Student: The target, a DUF6922 domain-containing protein from the Microgenomates group, has a tryptophan in a loop facing our nanobody. Here are both chains.

Target: MRSSQNKIPPFLQGVLWSTKIENLDPRDDKIYIINQVLSYGSLSMIKWLFQTYPKETICDVFLHHPIKDYFPSRFNLVKNYLLKLENRNLDPKSYVKNIPRNFR

Starting nanobody: QVQLQESGGGLVQAGGSLRLSCAASGHTSSINPTGWFRQAPGKEREFVGAINLRDGSTSYADSVKDRFTISRDNAKNTVYLEMNNLKPEDTAVYYCAAQRFRRSRPVRYNPTTYWGQGTQVTVSS

The predicted pose of the binder on its target:
């Protein structure tokens, strides 16, 4: 495992809103960090994620520790374009959250 | 199970103020923190701010810092978002969210996040 810095950049605080950034450890809290960034993160935050964790680690969290918090378009982006899981049958009900008051 | 209900949205002129409420019901004793988010049409959901329900500490997005204040009324299980000096850019549906963590030693894992249904805020120029 190759890692540079153990610190989480401050620009992630809004996505990692459950606690102060200083209280997070990239290794111990990887499931929380990966899931929050995949479901809510900006493109720059997603870039940071793939620079920080191996793609295999990100994929393992996505598959085996899902959160039900995605918009349908974000779920599609992550599954099919970022993680290249086109051939995998995933139940959207484990990932996609209906936001009250549909805006589409 | 926790239910969140936002209220207090509406139409306001630029420069005006509104106070939003987020009332929690159900199994509220283990939730912490509570946050506010907003979503404008065609945009992604944006963090506005959060409050730690145990110690009252707050955090805010830079775009709303010094204009918005989050507070809590423990007796009512309610969190407030006081919005001042509103701008047309603040127009959005505002959502509250609350989290419950399960802890196993030593590893932290996914929180459960509960979302409200949202309340519309429209700021006219």
């Amino acid at each position: 495992m190759r890692s540079s810095q153990n610190k989480i950049p401050p620009f992630l605080q809004g996505v990692l809103w459950s606690t102060k950034i200083e209280n997070l450890d990239p290794r111990d809290d990887k499931i929380y960090i990966i899931n929050q960034v995949l479901s809510y993160g900006s493109l720059s935050m997603i870039k940071w994620l793939f620079q920080t964790y191996p793609k295999e680690t990100i994929c393992d969290v996505f598959l085996h520790h899902p959160i039900k918090d995605y918009f349908p378009s974000r779920f599609n982006l992550v599954k099919n374009y970022l993680l290249k899981l086109e051939n995998r049958n995933l139940d959207p009900k484990s990932y996609v959250k209906n936001i009250p008051r549909n805006f589409r | 199970q926790v239910q969140l209900q936002e209220s207090g949205g509406g139409l306001v002129q630029a420069g005006g103020s509104l106070r939003l409420s987020c009332a929690a019901s159900g199994h509220t004793s283990s939730i912490n923190p509570t946050g506010w988010f907003r979503q404008a049409p065609g945009k992604e959901r944006e963090f506005v701010g959060a409050i730690n329900l145990r110690d009252g500490s707050t955090s805010y997005a830079d775009s709303v810092k010094d204009r918005f204040t989050i507070s809590r009324d423990n007796a009512k299980n309610t969190v407030y978002l006081e919005m001042n000096n509103l701008k047309p850019e603040d127009t959005a549906v505002y959502y509250c969210a609350a989290q419950r963590f399960r802890r196993s030693r030593p590893v932290r894992y996914n929180p459960t996040t509960y979302w409200g249904q949202g309340t519309q805020v429209t700021v006219s120029s």

Tutor: Numbering along each chain sequentially, without an antibody scheme, that is the target's W17. The binder surrounds it with P33 from CDR1, framework F37 and F47, and A97 and Q99 from CDR3. All structures here are computed, and every effect on binding is an estimate untested by experiment. We compare each variant with the reference, the best design so far.

Student: What does Q99L+N110H do in CDR3?

Tutor: It is predicted to be neutral, so the reference stays. L99 still touches the target's W17 and S18 but cannot keep glutamine's hydrogen bond to S18. H110 gives up hydrogen bonds to the target's N35 and H65 backbone, keeps I67 and adds I31. The binder also repositions, so gains and losses may cancel.

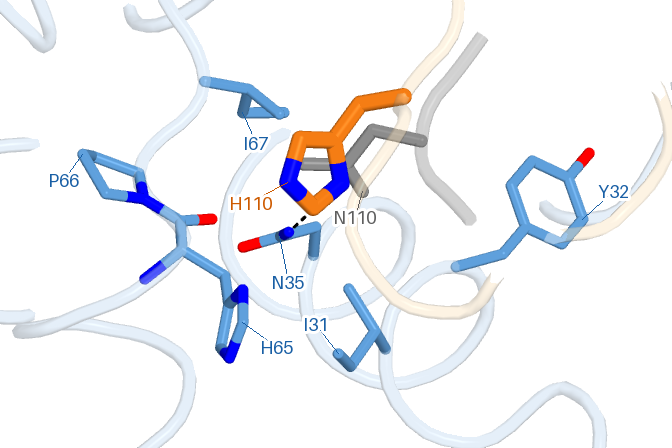
N110H near the target's I31, N35, H65 and I67, with the old side chain gray, the new one orange and target residues blue. Here and below, any dashes link polar atoms that lie close in one sampled model; the description keeps to bonds found in a majority of the models.

Student: And A97V, at the base of CDR3?

Tutor: The modelled interaction gets weaker. Valine touches the target's W17 as alanine does, but the binder shifts and its P33 and F47 lose that ring. The branched side chain probably crowds a snug space.

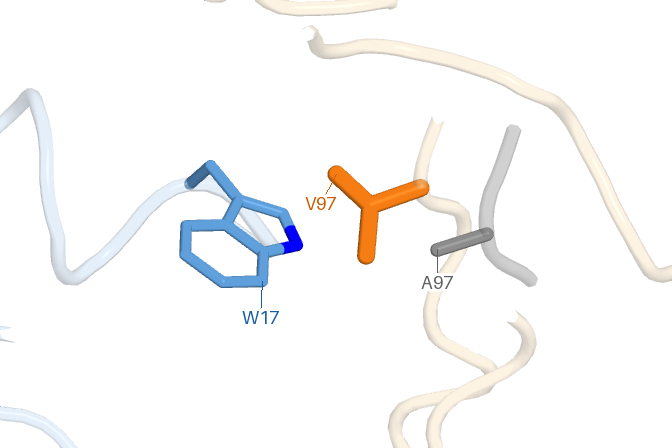
A97V beside the target's W17.

Student: How about Q99Y+P111L?

Tutor: That is predicted to be strongly deleterious. No reliable binding arrangement emerges, so there are no new contacts to read. In the reference, Q99 meets the target's W17 and S18, and P111 meets its Y32. Either larger replacement might disturb that fit.

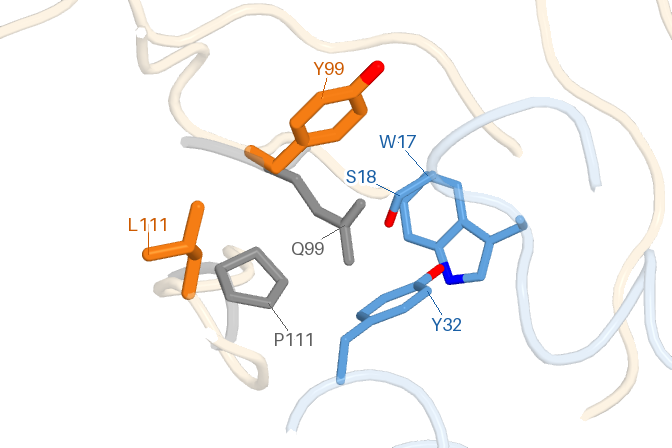
Q99Y+P111L laid onto the earlier design's pose, with the target's W17, S18 and Y32.

Student: What happens with P33A+P111Y?

Tutor: The modelled interaction gets stronger, and this becomes the reference. A33 keeps proline's contacts with the target's W17 and S18. Where P111 reaches only the target's Y32, Y111 also lies against N35, Q36 and I67 and hydrogen-bonds to Q36, although the binder's N110 loses its hydrogen bonds. A broad ring with a polar tip plausibly suits this mixed surface, but the two changes share the credit.

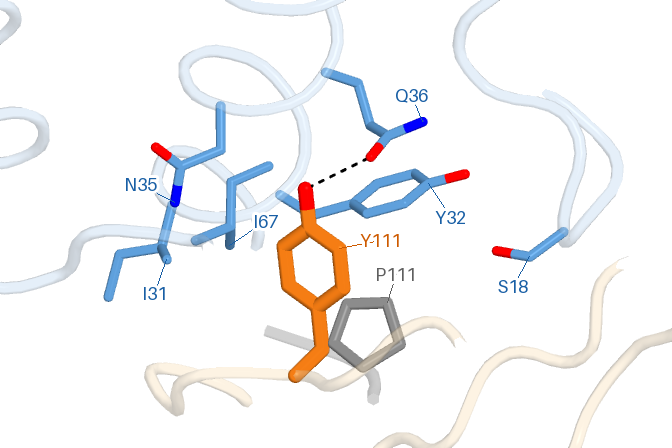
P111Y among the target's Y32, N35, Q36 and I67.

Student: What about F101K in CDR3?

Tutor: It is predicted to be deleterious. The phenylalanine rests against the target's S18 and Y32, whereas lysine finds no lasting partner. The binder moves, and its Y111 loses the Q36 hydrogen bond and the I67 contact. The ring may help brace the loop in a way a flexible, charged chain cannot.

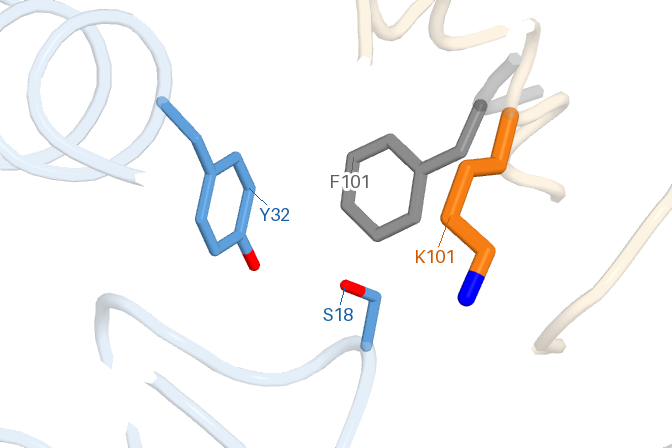
F101K near the target's S18 and Y32.

Student: Suppose we make G35W+D55F, in CDR1 and CDR2.

Tutor: The modelled interaction gets much weaker. The originals only graze the target, G35 at W17 and D55 at N23. Now W35 presses on W17 and F55 on the target's K20, but the pose moves, taking the binder's A97 off W17 and its A33 and Q99 off S18. The added bulk seems to displace existing packing.

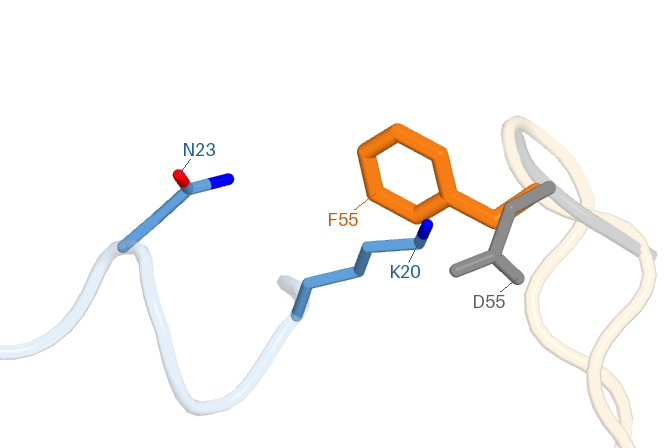
D55F with the target's K20 and N23, the old binder laid onto the new pose.

Student: And R108T in CDR3?

Tutor: This change is predicted to be beneficial, and we carry it forward. Arginine forms a salt bridge with the target's D28, while threonine only brushes I31, so the contacts don't explain the gain. Perhaps the bridge repays too little of the cost of ordering and desolvating a long, charged side chain.

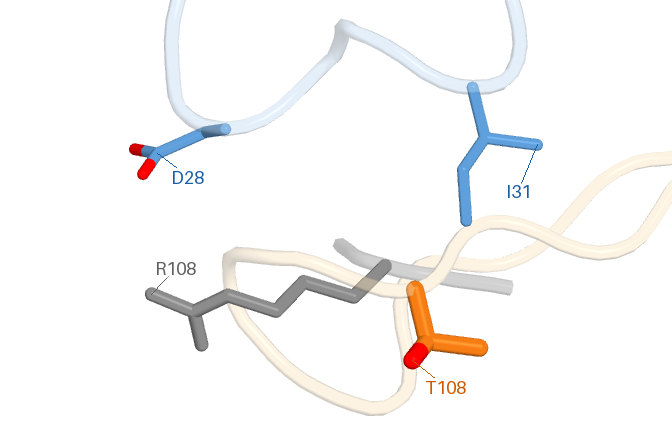
R108T near the target's D28 and I31.

Student: How does N52D+A97V fare?

Tutor: The prediction is strongly deleterious. In CDR2, N52 hydrogen-bonds to the backbone of the target's S18; aspartate, lacking the amide donor, only skims S18 and T19. V97 still meets W17, but the binder's Q99 and W115 lose hydrogen bonds to the target's Y32 and D69. A97V is unfavorable alone, so N52D's share is uncertain.

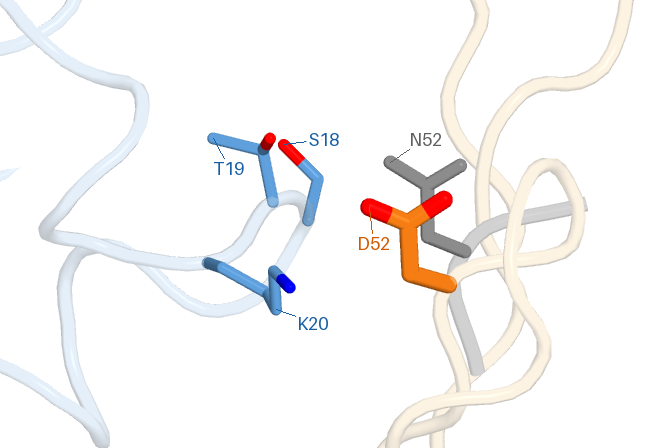
N52D beside the target's S18, T19 and K20.

Student: What of G35R+T113N?

Tutor: The modelled interaction becomes far weaker. Both original residues make only glancing contact. R35 now lies against the target's W17, hydrogen-bonds to Y40 and forms a salt bridge with D69, to which N113 also hydrogen-bonds. Yet the binder resettles, its F37 leaving W17 and its R45 losing packing against Y40. The new polar links apparently cannot make up for that.

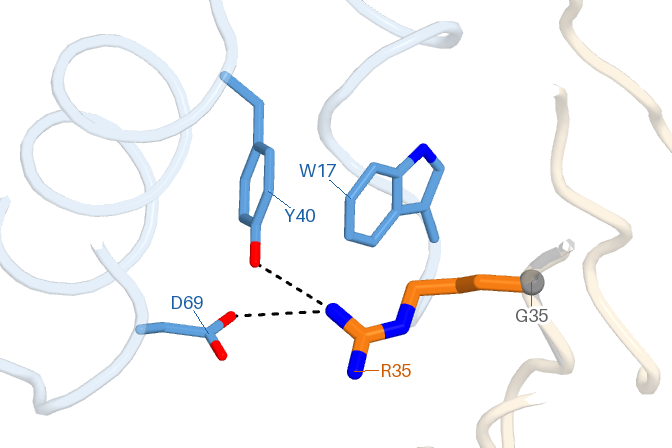
G35R with the target's W17, Y40 and D69, the old binder laid onto the new pose.

Student: And A50V+A98T, in CDR2 and CDR3?

Tutor: Together they are predicted to be strongly deleterious. A50 sits against the target's W17, yet the larger valine hardly reaches it, and position 98 stays marginal to that ring. The binder's N52 and F101 both lose their hold on S18. Branching at either position may distort the surface that receives the target's loop.

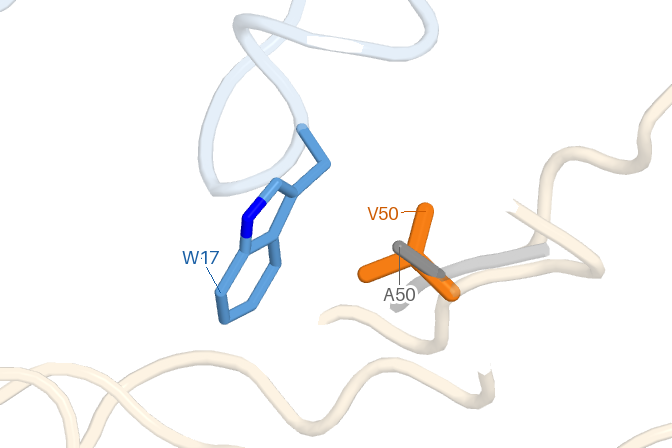
A50V beside the target's W17.

Student: What does A98R do by itself?

Tutor: It makes the modelled interaction much weaker. Like alanine, arginine scarcely meets the target's W17. The pose changes, the binder's N52 and F101 lose S18, and its Q99 loses the hydrogen bond to Y32. I suspect an indirect effect, with the long side chain altering how CDR3 sits.

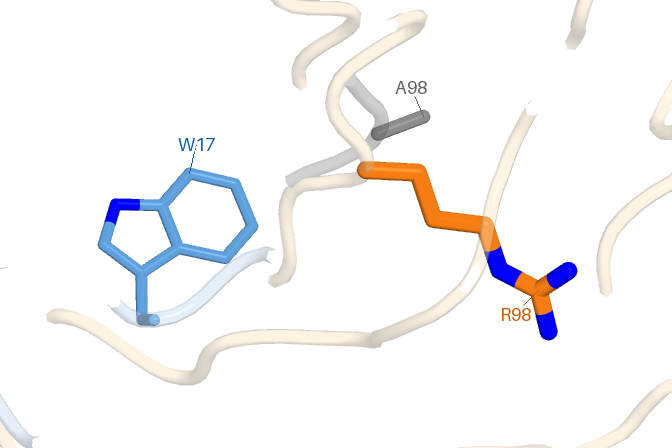
A98R near the target's W17.

Student: How about G35Y+A97R?

Tutor: This pair is predicted to be severely deleterious, and the model cannot place the binder with confidence. In the reference, G35 lies at the fringe of the target's W17 and A97 directly against it. Large replacements may fill the space that ring needs.

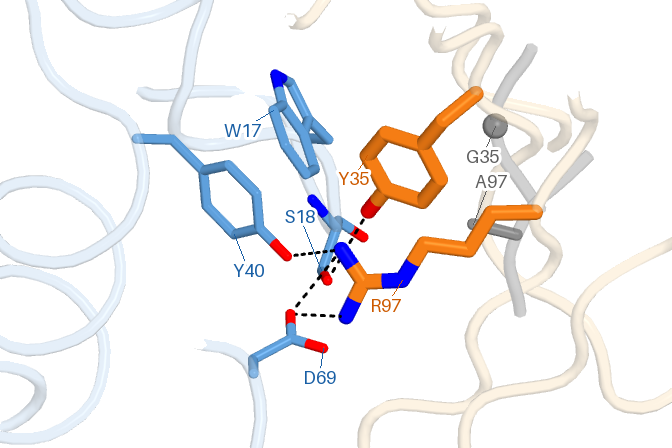
G35Y+A97R with the target's W17, S18, Y40 and D69.

Student: What happens with Q99L+T108V?

Tutor: The modelled interaction strengthens, giving a new reference. Leucine trades glutamine's hydrogen bonds to the target's S18 and Y32 for nonpolar contact with Y32, while keeping W17. V108 lightly touches D28, D29 and Y32 as well as I31, and the binder's A33 gains contact with W17. Leucine plausibly suits a place between aromatic rings, though it is not isolated here, and its pairing with N110H is neutral.

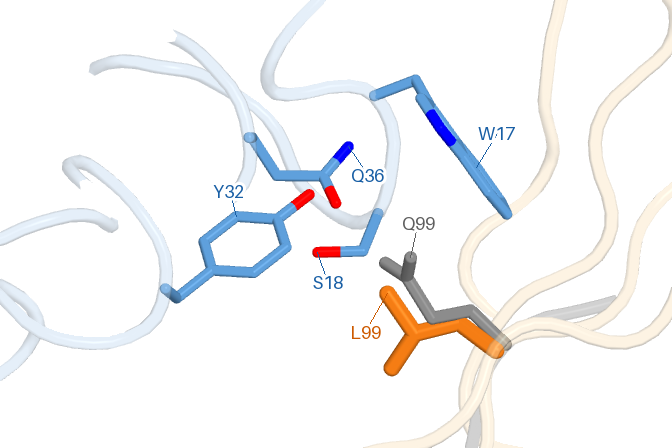
Q99L among the target's W17, S18, Y32 and Q36.

Student: And Y111W?

Tutor: A much weaker interaction is predicted. Tryptophan keeps the target's Y32, N35 and I67 and adds I31, but loses both packing and the hydrogen bond with Q36. This single change suggests that tyrosine's shape and hydroxyl matter more than ring size.

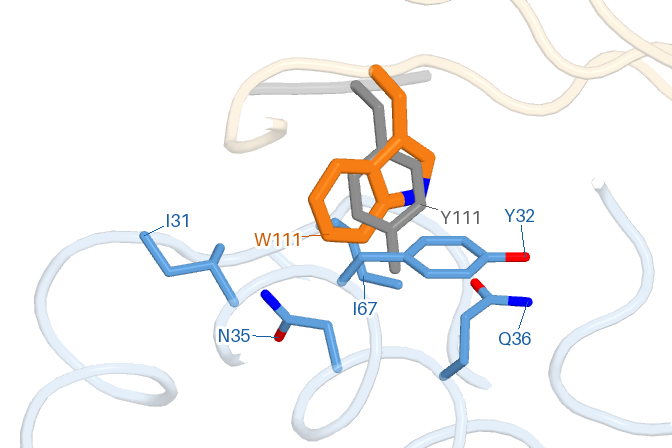
Y111W among the target's I31, Y32, N35, Q36 and I67.

Student: What about N52Y+V107Y?

Tutor: That variant is predicted to be strongly deleterious. Y52 leans on the target's S18 and T19 without asparagine's backbone hydrogen bond. In CDR3, V107 grazes the target's D28 and D29, while Y107 makes no consistent contact. The binder's A50 also loses W17, and its L99 loses Y32. Both replacements of N52 forfeit the same bond, which hints at its value, though neither comes alone.

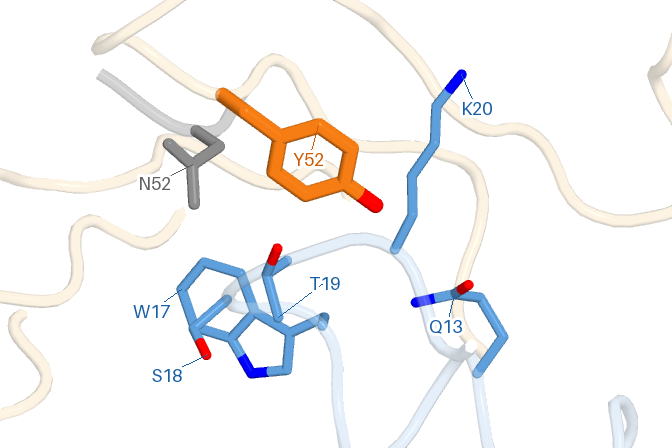
N52Y near the target's W17, S18, T19 and K20.

Student: How does T34N+L99Q compare?

Tutor: The modelled interaction is far weaker. Glutamine regains its hydrogen bond to the target's S18 and keeps W17, but lacks leucine's contact with Y32. In CDR1, N34 is as peripheral to W17 as threonine. This fits a preference for leucine at 99, but T34N could be doing harm that the contacts don't reveal.

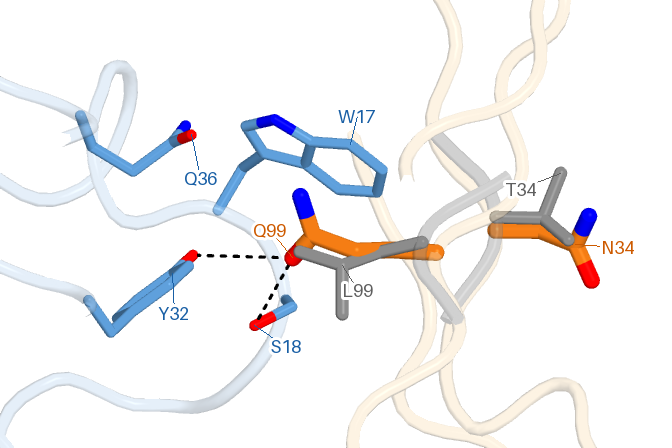
T34N+L99Q with the target's W17, S18, Y32 and Q36.

Student: And T34N+A98R?

Tutor: It is predicted to be strongly deleterious, with no dependable pose to inspect. The binder's T34 and A98 only skirt the target's W17, so their role may be structural. A98R alone is already very unfavorable, which leaves the effect of T34N unresolved.

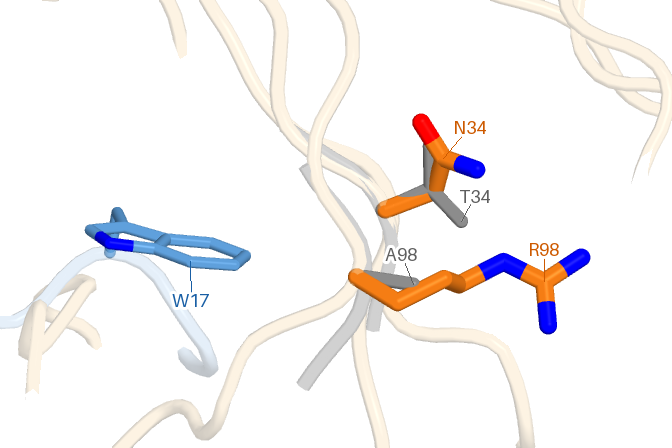
T34N+A98R laid onto the earlier design's pose, with the target's W17.

Student: Which design is best overall?

Tutor: The one carrying P33A+Q99L+R108V+P111Y relative to the start. Its modelled interaction is far stronger than the starting nanobody's, and its interface is predicted with confidence.

Its sequence: QVQLQESGGGLVQAGGSLRLSCAASGHTSSINATGWFRQAPGKEREFVGAINLRDGSTSYADSVKDRFTISRDNAKNTVYLEMNNLKPEDTAVYYCAALRFRRSRPVVYNYTTYWGQGTQVTVSS

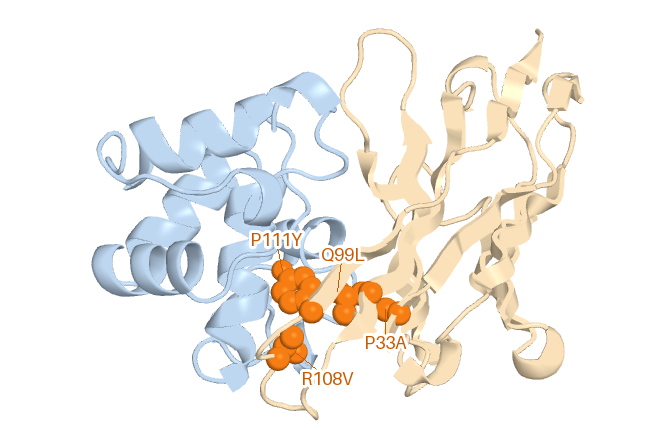
The whole final complex, with the target pale blue, the binder pale orange and side chains that differ from the start as orange spheres.

Student: So what does this target want from a binder?

Tutor: The predictions favor a roomy, nonpolar cradle for the target's W17, built from the binder's F37 and F47, small A33, A50 and A97, and glycine at 35. They favor L99 between the target's W17 and Y32, phenylalanine over lysine at 101, and Y111 spread across Y32, N35, Q36 and I67, hydrogen-bonding to Q36.

Around that core, the favored design keeps the binder's N52 bonded to the target's S18 backbone, R45 against Y40, and W115 against Y40 with a hydrogen bond to D69. At binder position 108, a short, uncharged side chain is preferred to arginine.

The predictions argue against tryptophan at 111 and added bulk at 97 or 98. Larger residues at 35 and 50 also look risky, although that evidence comes only from paired changes. Above all, avoid gaining a new contact at the expense of the fit around the target's W17 and S18.